Our target was an HTH MarR-type domain-containing protein, with this sequence: MSDSIKETPNRSVCELSLDEQLCFPLYAAANATIRAYRPLLEPLGLTYPQYLVMLVLWERDGLKVTEIGRRLHLDTGTLTPLVKRLEAAGLVQRSRLVEDERCVAVTLTQDGRALQEAARGIPGTMKQTLPLDADTVAALKAGLSRLIEVSETLNGRD

We started from this 88-residue minibinder: MSDREFLELLRDAAIMVVYHLVRMQYREDPDALRLFFMSARGVVGAEEAERLLREARADLERAEEIMEPLYQRTRGRVREYLRRARAQ

The two are predicted to dock like this:
Amino acid sequence: MSDSIKETPNRSVCELSLDEQLCFPLYAAANATIRAYRPLLEPLGLTYPQYLVMLVLWERDGLKVTEIGRRLHLDTGTLTPLVKRLEAAGLVQRSRLVEDERCVAVTLTQDGRALQEAARGIPGTMKQTLPLDADTVAALKAGLSRLIEVSETLNGRD
Amino acid sequence: MSDREFLELLRDAAIMVVYHLVRMQYREDPDALRLFFMSARGVVGAEEAERLLREARADLERAEEIMEPLYQRTRGRVREYLRRARAQ
Repeated sequence: MSDSIKETPNRSVCELSLDEQLCFPLYAAANATIRAYRPLLEPLGLTYPQYLVMLVLWERDGLKVTEIGRRLHLDTGTLTPLVKRLEAAGLVQRSRLVEDERCVAVTLTQDGRALQEAARGIPGTMKQTLPLDADTVAALKAGLSRLIEVSETLNGRD
Repeated sequence: MSDREFLELLRDAAIMVVYHLVRMQYREDPDALRLFFMSARGVVGAEEAERLLREARADLERAEEIMEPLYQRTRGRVREYLRRARAQ
């Protein structure tokens, strides 16, 4: 008869939630971002998570695995395989700290330091790919920071 | 701004990110279109999002034309939220 006058009462019955509507867009944005990095990172021999580890070390070398984890919001169980693969690729070395044998520090090799030059243009290319206005970027940063804070509280991480 | 408004703003801003990235990917990887249309389910509803996805996958030369109205609606909502937040 008429779709324009047909109400959709099942919206309240379906119990759709904002959390469900938010989760997939965030997943999709992350997935699309990783896909966009792939052609830029493949020539460097890096996956996206490995690239993030390298970014942290290029900013400050010789960090503990736990410190890298704090910067990236990743636990040690996630980071250890990434660092092992970077070490196998000859980009970093792991070593125990003299002061504390339980702590593992990660340092760049000569090849790892040199790779930074090959990666220099990647941030600029991504910025051009994603032309968001400043207000939208600010809203994203604020929202994502709040989400991370809530998630860390729920998981009890410290 | 309420927690609900903040989360809606974050959702809509994420959809805008997906739009820009998928535009650069879908010709080489048509499955990327699913990322955009499924993320926009909160804008047009699940049934309409599925219909538009099928239409875009069936005719890749029109995919951006099909995405564009959803993107503009989403961007308009983001701009309205930000305008109201500044007035307070």

The site was mostly helical, spanning target residues Leu16 to Ala36 and Met126 to Leu147. The binder laid its first helix across both stretches, with its second and fourth helices alongside. Every structure and binding outcome here was computed, not measured.

The first mutant combined His20Ala, Met38Ala and Leu82Arg. The binder's His20 had rested on target Leu130, Pro131 and Leu132, Met38 on target Phe24, and Leu82 on target Asp135. This set was predicted to fall far short of the starting design, our running best, and no reliable pose emerged. The two alanines may have given up too much contact surface.

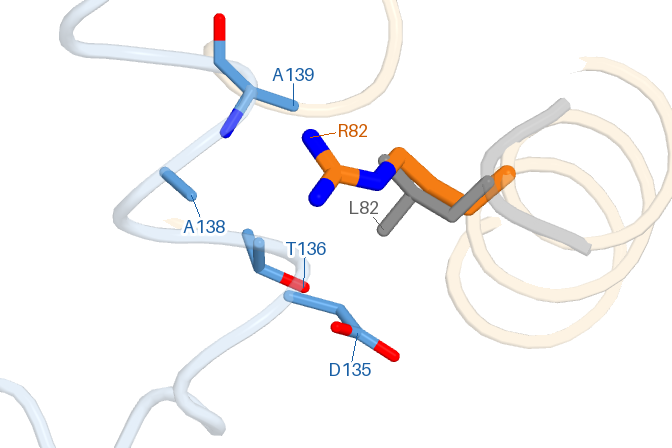
Leu82Arg near target Asp135, Thr136 and Ala139, with the old side chain in gray, the new one in orange and target residues in blue. Here and below, any dashes link polar atoms that lie close in one sampled model; the discussion ignores those that don't recur across predictions.

Next came Val18Ile, Arg34Ile and Leu82Glu. The binder's Val18 had sat against target Ala28 and Ala29, Arg34 had grazed target Phe24, and Leu82 had met target Asp135. With these applied, binding was expected to weaken greatly, and the pose was uncertain. Repulsion between the new glutamate and that aspartate was one possible cause.

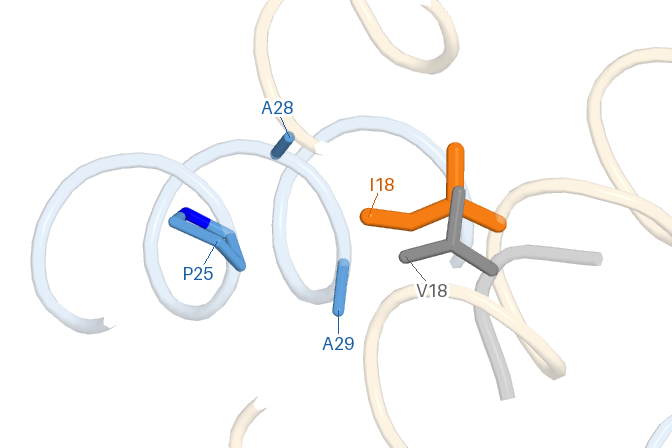
Val18Ile beside target Pro25, Ala28 and Ala29.

Another mutant carried Leu9Val, Arg11Lys and Ala13Asn. The binder's Leu9 had touched target Ala139, and Ala13 target Leu140. Its Arg11 had hydrogen-bonded to target Gln21 and lain along Leu22 and Pro25. The changes badly hurt predicted binding, leaving no dependable pose. Lysine keeps arginine's charge but not its hydrogen-bonding geometry, and asparagine may have been too polar beside a leucine.

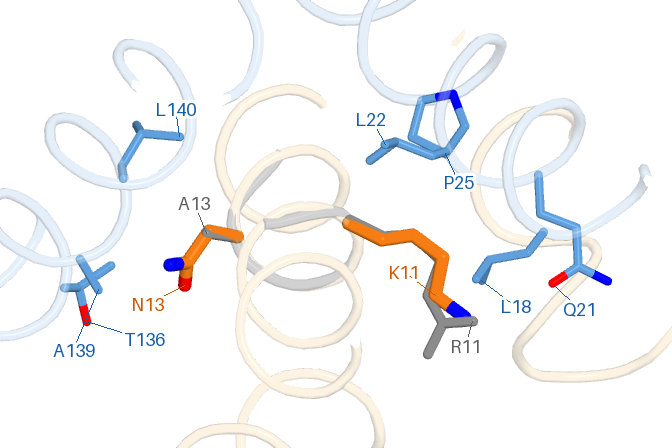
Arg11Lys and Ala13Asn, with target Gln21, Leu22, Pro25 and Leu140.

Then Leu10Lys was paired with Arg11Trp, again replacing that hydrogen-bonding arginine. The binder's Leu10 had nestled among target Leu22, Leu26, Gly143, Leu144 and Leu147. Against the running best, the modelled hold was far looser, with no clear placement. Burying a charge among leucines was probably costly, though the tryptophan could have shared the blame.

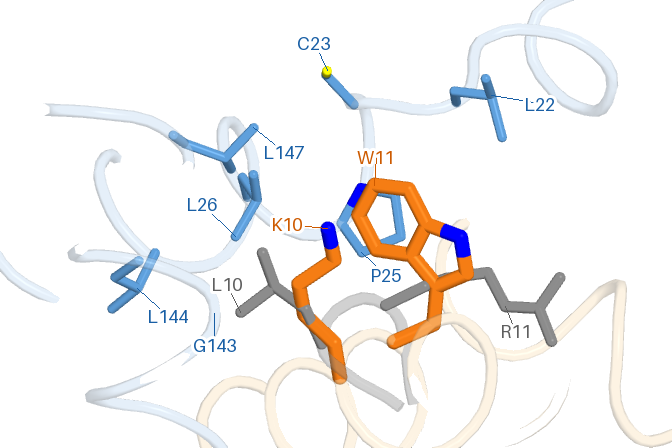
Leu10Lys and Arg11Trp among target Leu22, Pro25, Leu26, Leu144 and Leu147.

Asp3Gly, Leu9Trp and Val78Tyr followed. The binder's Asp3 had formed a salt bridge with target Arg146, Leu9 had met target Ala139, and Val78 had brushed target Thr136. The prediction was a regression from the running best. The tryptophan reached target Ala139 and Gly143, and the tyrosine leaned on target Thr136. But the salt bridge vanished, and binder Met16 and Leu82 each lost a contact, which may have outweighed the added surface.

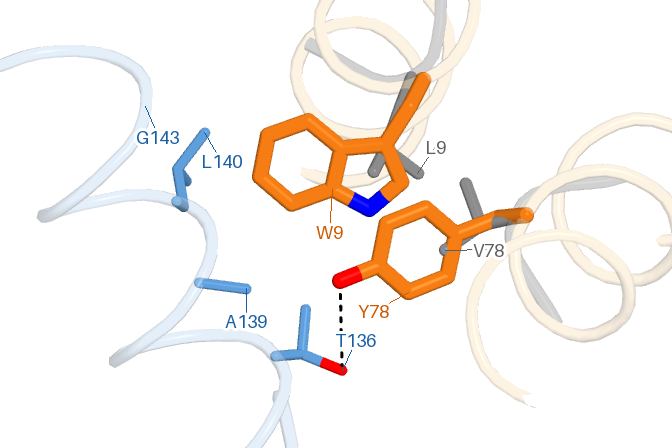
Leu9Trp and Val78Tyr near target Thr136, Ala139 and Gly143.

Arg11Val came on its own, replacing the side chain that linked to target Gln21, Leu22 and Pro25. It was predicted to underperform the running best by a wide margin, and gave no trustworthy pose. Here we could point to one position: valine presumably lacked both the reach and the hydrogen-bond donors of arginine.

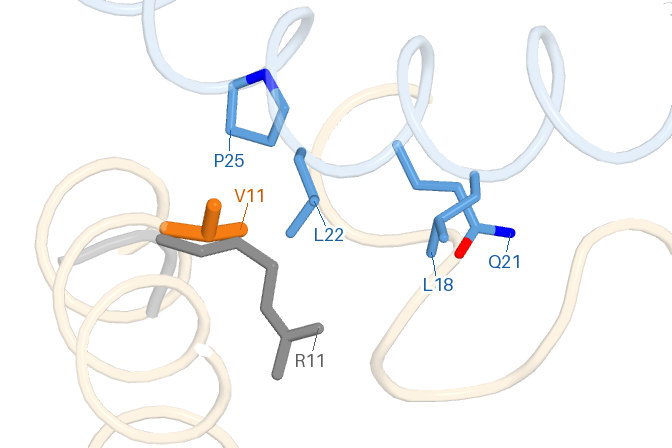
Arg11Val facing target Gln21, Leu22 and Pro25.

The next mutant joined Leu10Phe, Ile15Asp and Gln25Leu. The binder's Leu10 had occupied the target's leucine cluster, and Ile15 had covered target Pro25. Its Gln25 had hydrogen-bonded to the backbone of target Ala32 and rested on Arg35. The hold on the target was expected to weaken sharply, and no convincing pose was found. A crowded pocket, a charge against proline or the lost hydrogen bond could each have contributed.

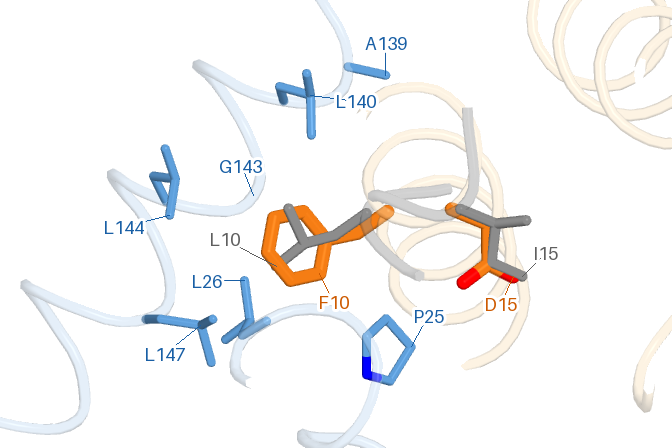
Leu10Phe and Ile15Asp, with target Pro25, Leu26, Leu144 and Leu147.

Asp3Glu and Leu10Tyr revisited the salt bridge to target Arg146 and the same leucine cluster. Together they hurt predicted binding. The glutamate only skimmed target Arg146, while the tyrosine kept target Leu22, Gly143 and Leu147 but lost Leu26 and Leu144. Keeping the charge had not preserved the bridge, and the ring seemed to fit less deeply than leucine.

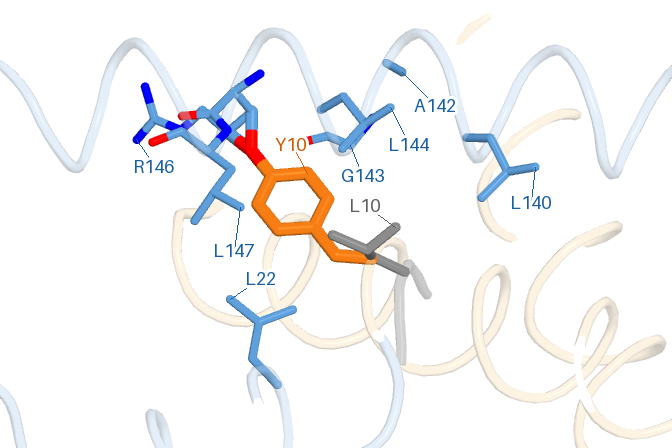
Leu10Tyr among target Leu22, Gly143, Leu144 and Leu147.

Then came Ile15Trp, Leu21Glu and Asp31Glu. The binder's Ile15 had lain on target Pro25, Leu21 on target Ala32, Thr33 and Leu130, and Asp31 just within reach of target Arg35. The computed grip was much looser than the running best's, and the pose was unresolved. A carboxylate on that largely nonpolar patch was a plausible culprit, though it was never tested alone.

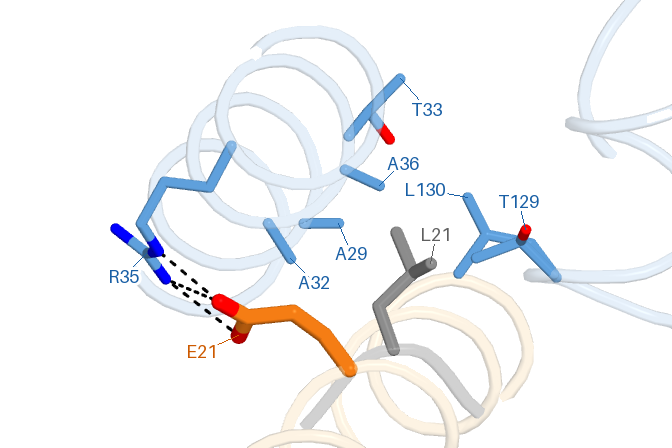
Leu21Glu near target Ala32, Thr33 and Leu130.

His20Met changed only the histidine lying along target Leu130, Pro131 and Leu132. It was predicted to be a step back from the running best. Methionine kept the first two but lost Leu132, while target Thr136 traded contact with binder Met16 for binder Leu82. Perhaps the flat ring suited this loop better than a flexible chain.

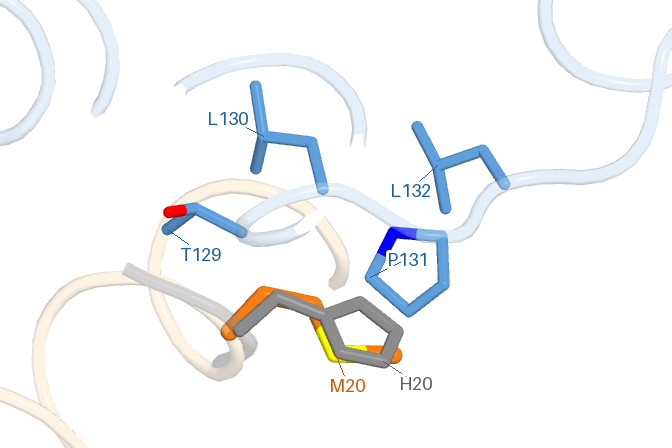
His20Met against target Leu130, Pro131 and Leu132.

Leu7Trp arrived with Arg27Glu. The binder's Leu7 had touched only target Leu18, and Arg27 had made no lasting contact. This pair was predicted to outperform the running best, and both mutations were carried forward. The tryptophan spread across target Leu18, Leu22, Arg146 and Leu147, while the glutamate stayed clear of the target. A broad ring spanning both stretches of the site was the likelier explanation, although neither mutation was isolated.

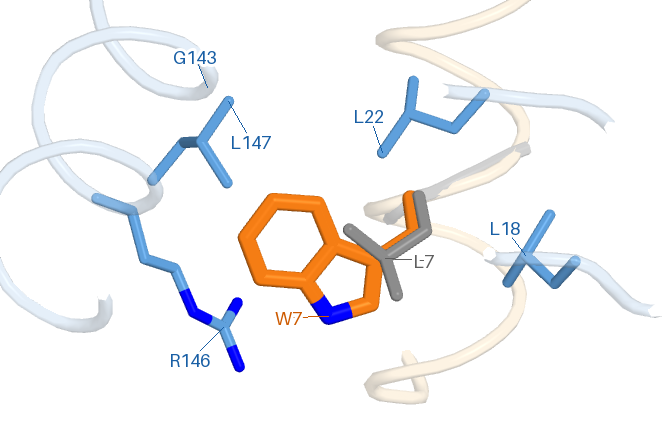
Leu7Trp with target Leu18, Leu22, Arg146 and Leu147.

On that new background came Arg4Asn and Val78Ile. The binder's Arg4 had lightly touched target Leu18, and Val78 target Thr136. With both applied, binding was expected to weaken. The asparagine made no stable contact, the isoleucine met target Asp135, and binder Arg75 formed a salt bridge with target Asp133. Along the first helix, binder Arg11, Ile15 and Met16 each lost a contact while others appeared, so the contacts offered no clear explanation.

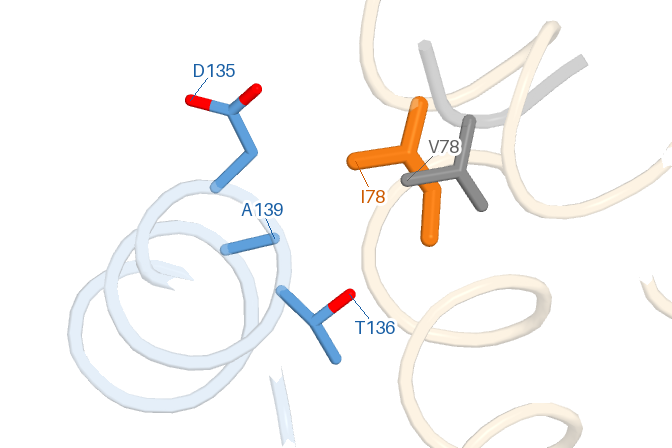
Val78Ile near target Asp135, Thr136 and Ala139.

Arg11His returned to the arginine, which now hydrogen-bonded to target Gln21 and lay against Leu22. The change hurt predicted binding. Histidine touched target Leu22 and Pro25 but lost Gln21 altogether. As with valine, the shorter side chain apparently could not stand in for arginine's long reach.

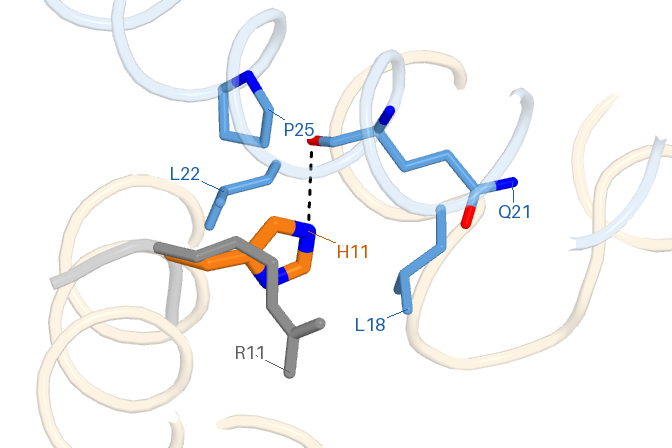
Arg11His beside target Gln21, Leu22 and Pro25.

Ala13Ile enlarged a side chain that had touched only target Leu140. Its modelled hold was firmer than the running best's, and the mutation was kept. Isoleucine reached target Thr136, Ala139 and Leu140, even as binder Leu9 let go of Ala139. It probably filled space that alanine had left empty, and with nonpolar bulk, unlike the earlier asparagine.

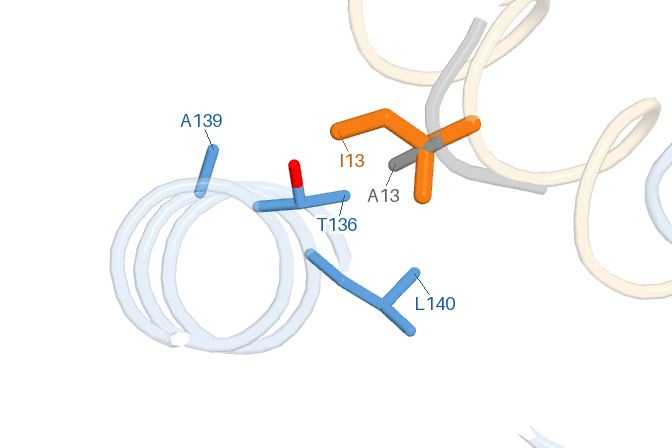
Ala13Ile facing target Thr136, Ala139 and Leu140.

Arg34Glu, Leu35Glu and Tyr81Arg were then made together. The binder's Arg34 had grazed target Phe24, Leu35 had rested on target Ala28, Asn31 and Ala32, and Tyr81 had made no consistent contact. The prediction was an improvement on the running best, and all three were retained. Binder Glu35 kept target Ala28 and formed a salt bridge with target Arg35, which lost its bridge to binder Asp29 but gained a hydrogen bond from binder Gln25. Positions 34 and 81 still made little or no contact. Better pairing around the target's arginine may have helped, but the credit could not be divided.

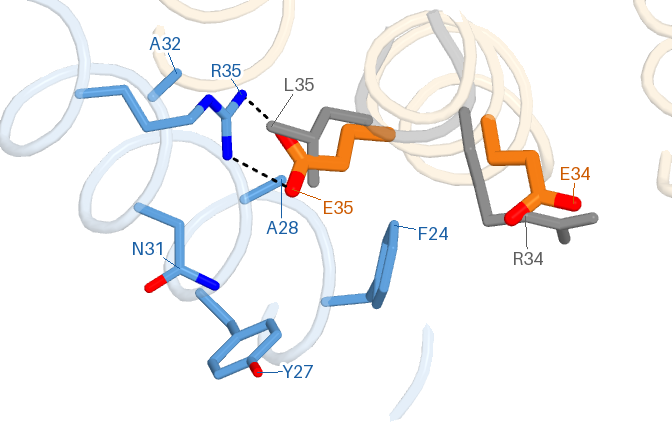
Leu35Glu and Arg34Glu, with target Phe24, Ala28 and Arg35.

That was the best design overall, carrying Leu7Trp, Ala13Ile, Arg27Glu, Arg34Glu, Leu35Glu and Tyr81Arg. It was predicted to bind far better than the start, with a confidently modelled interface.

Its sequence was: MSDREFWELLRDIAIMVVYHLVRMQYEEDPDALEEFFMSARGVVGAEEAERLLREARADLERAEEIMEPLYQRTRGRVRERLRRARAQ

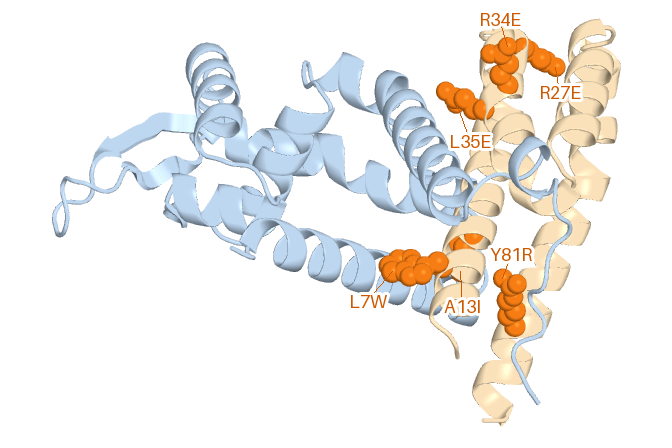
The final complex, with the target in pale blue, the binder in pale orange and side chains that differ from the start as orange spheres.

So what did this target want? The predictions favored a largely nonpolar face on the binder's first helix: a broad ring at 7, leucine at 10 in the target's leucine cluster, and isoleucine at 13 against target Leu140. Binder Ile15, Val18 and Leu21 continued that face, though they were only ever changed in groups. Single mutations supported keeping binder Arg11 for target Gln21, and binder His20 for the loop around target Pro131.

Around that face, the favored design matched the target's charges: binder Asp3 with target Arg146, binder Gln25 and Glu35 with target Arg35, and binder Arg79 and Arg86 with target Asp133 and Asp135. The clearest thing to avoid was shortening binder Arg11. With less certainty, since these came in combinations, the predictions also argued against charges at binder positions 10, 15 and 21, aromatic rings at 10, and replacing Asp3, even with glutamate.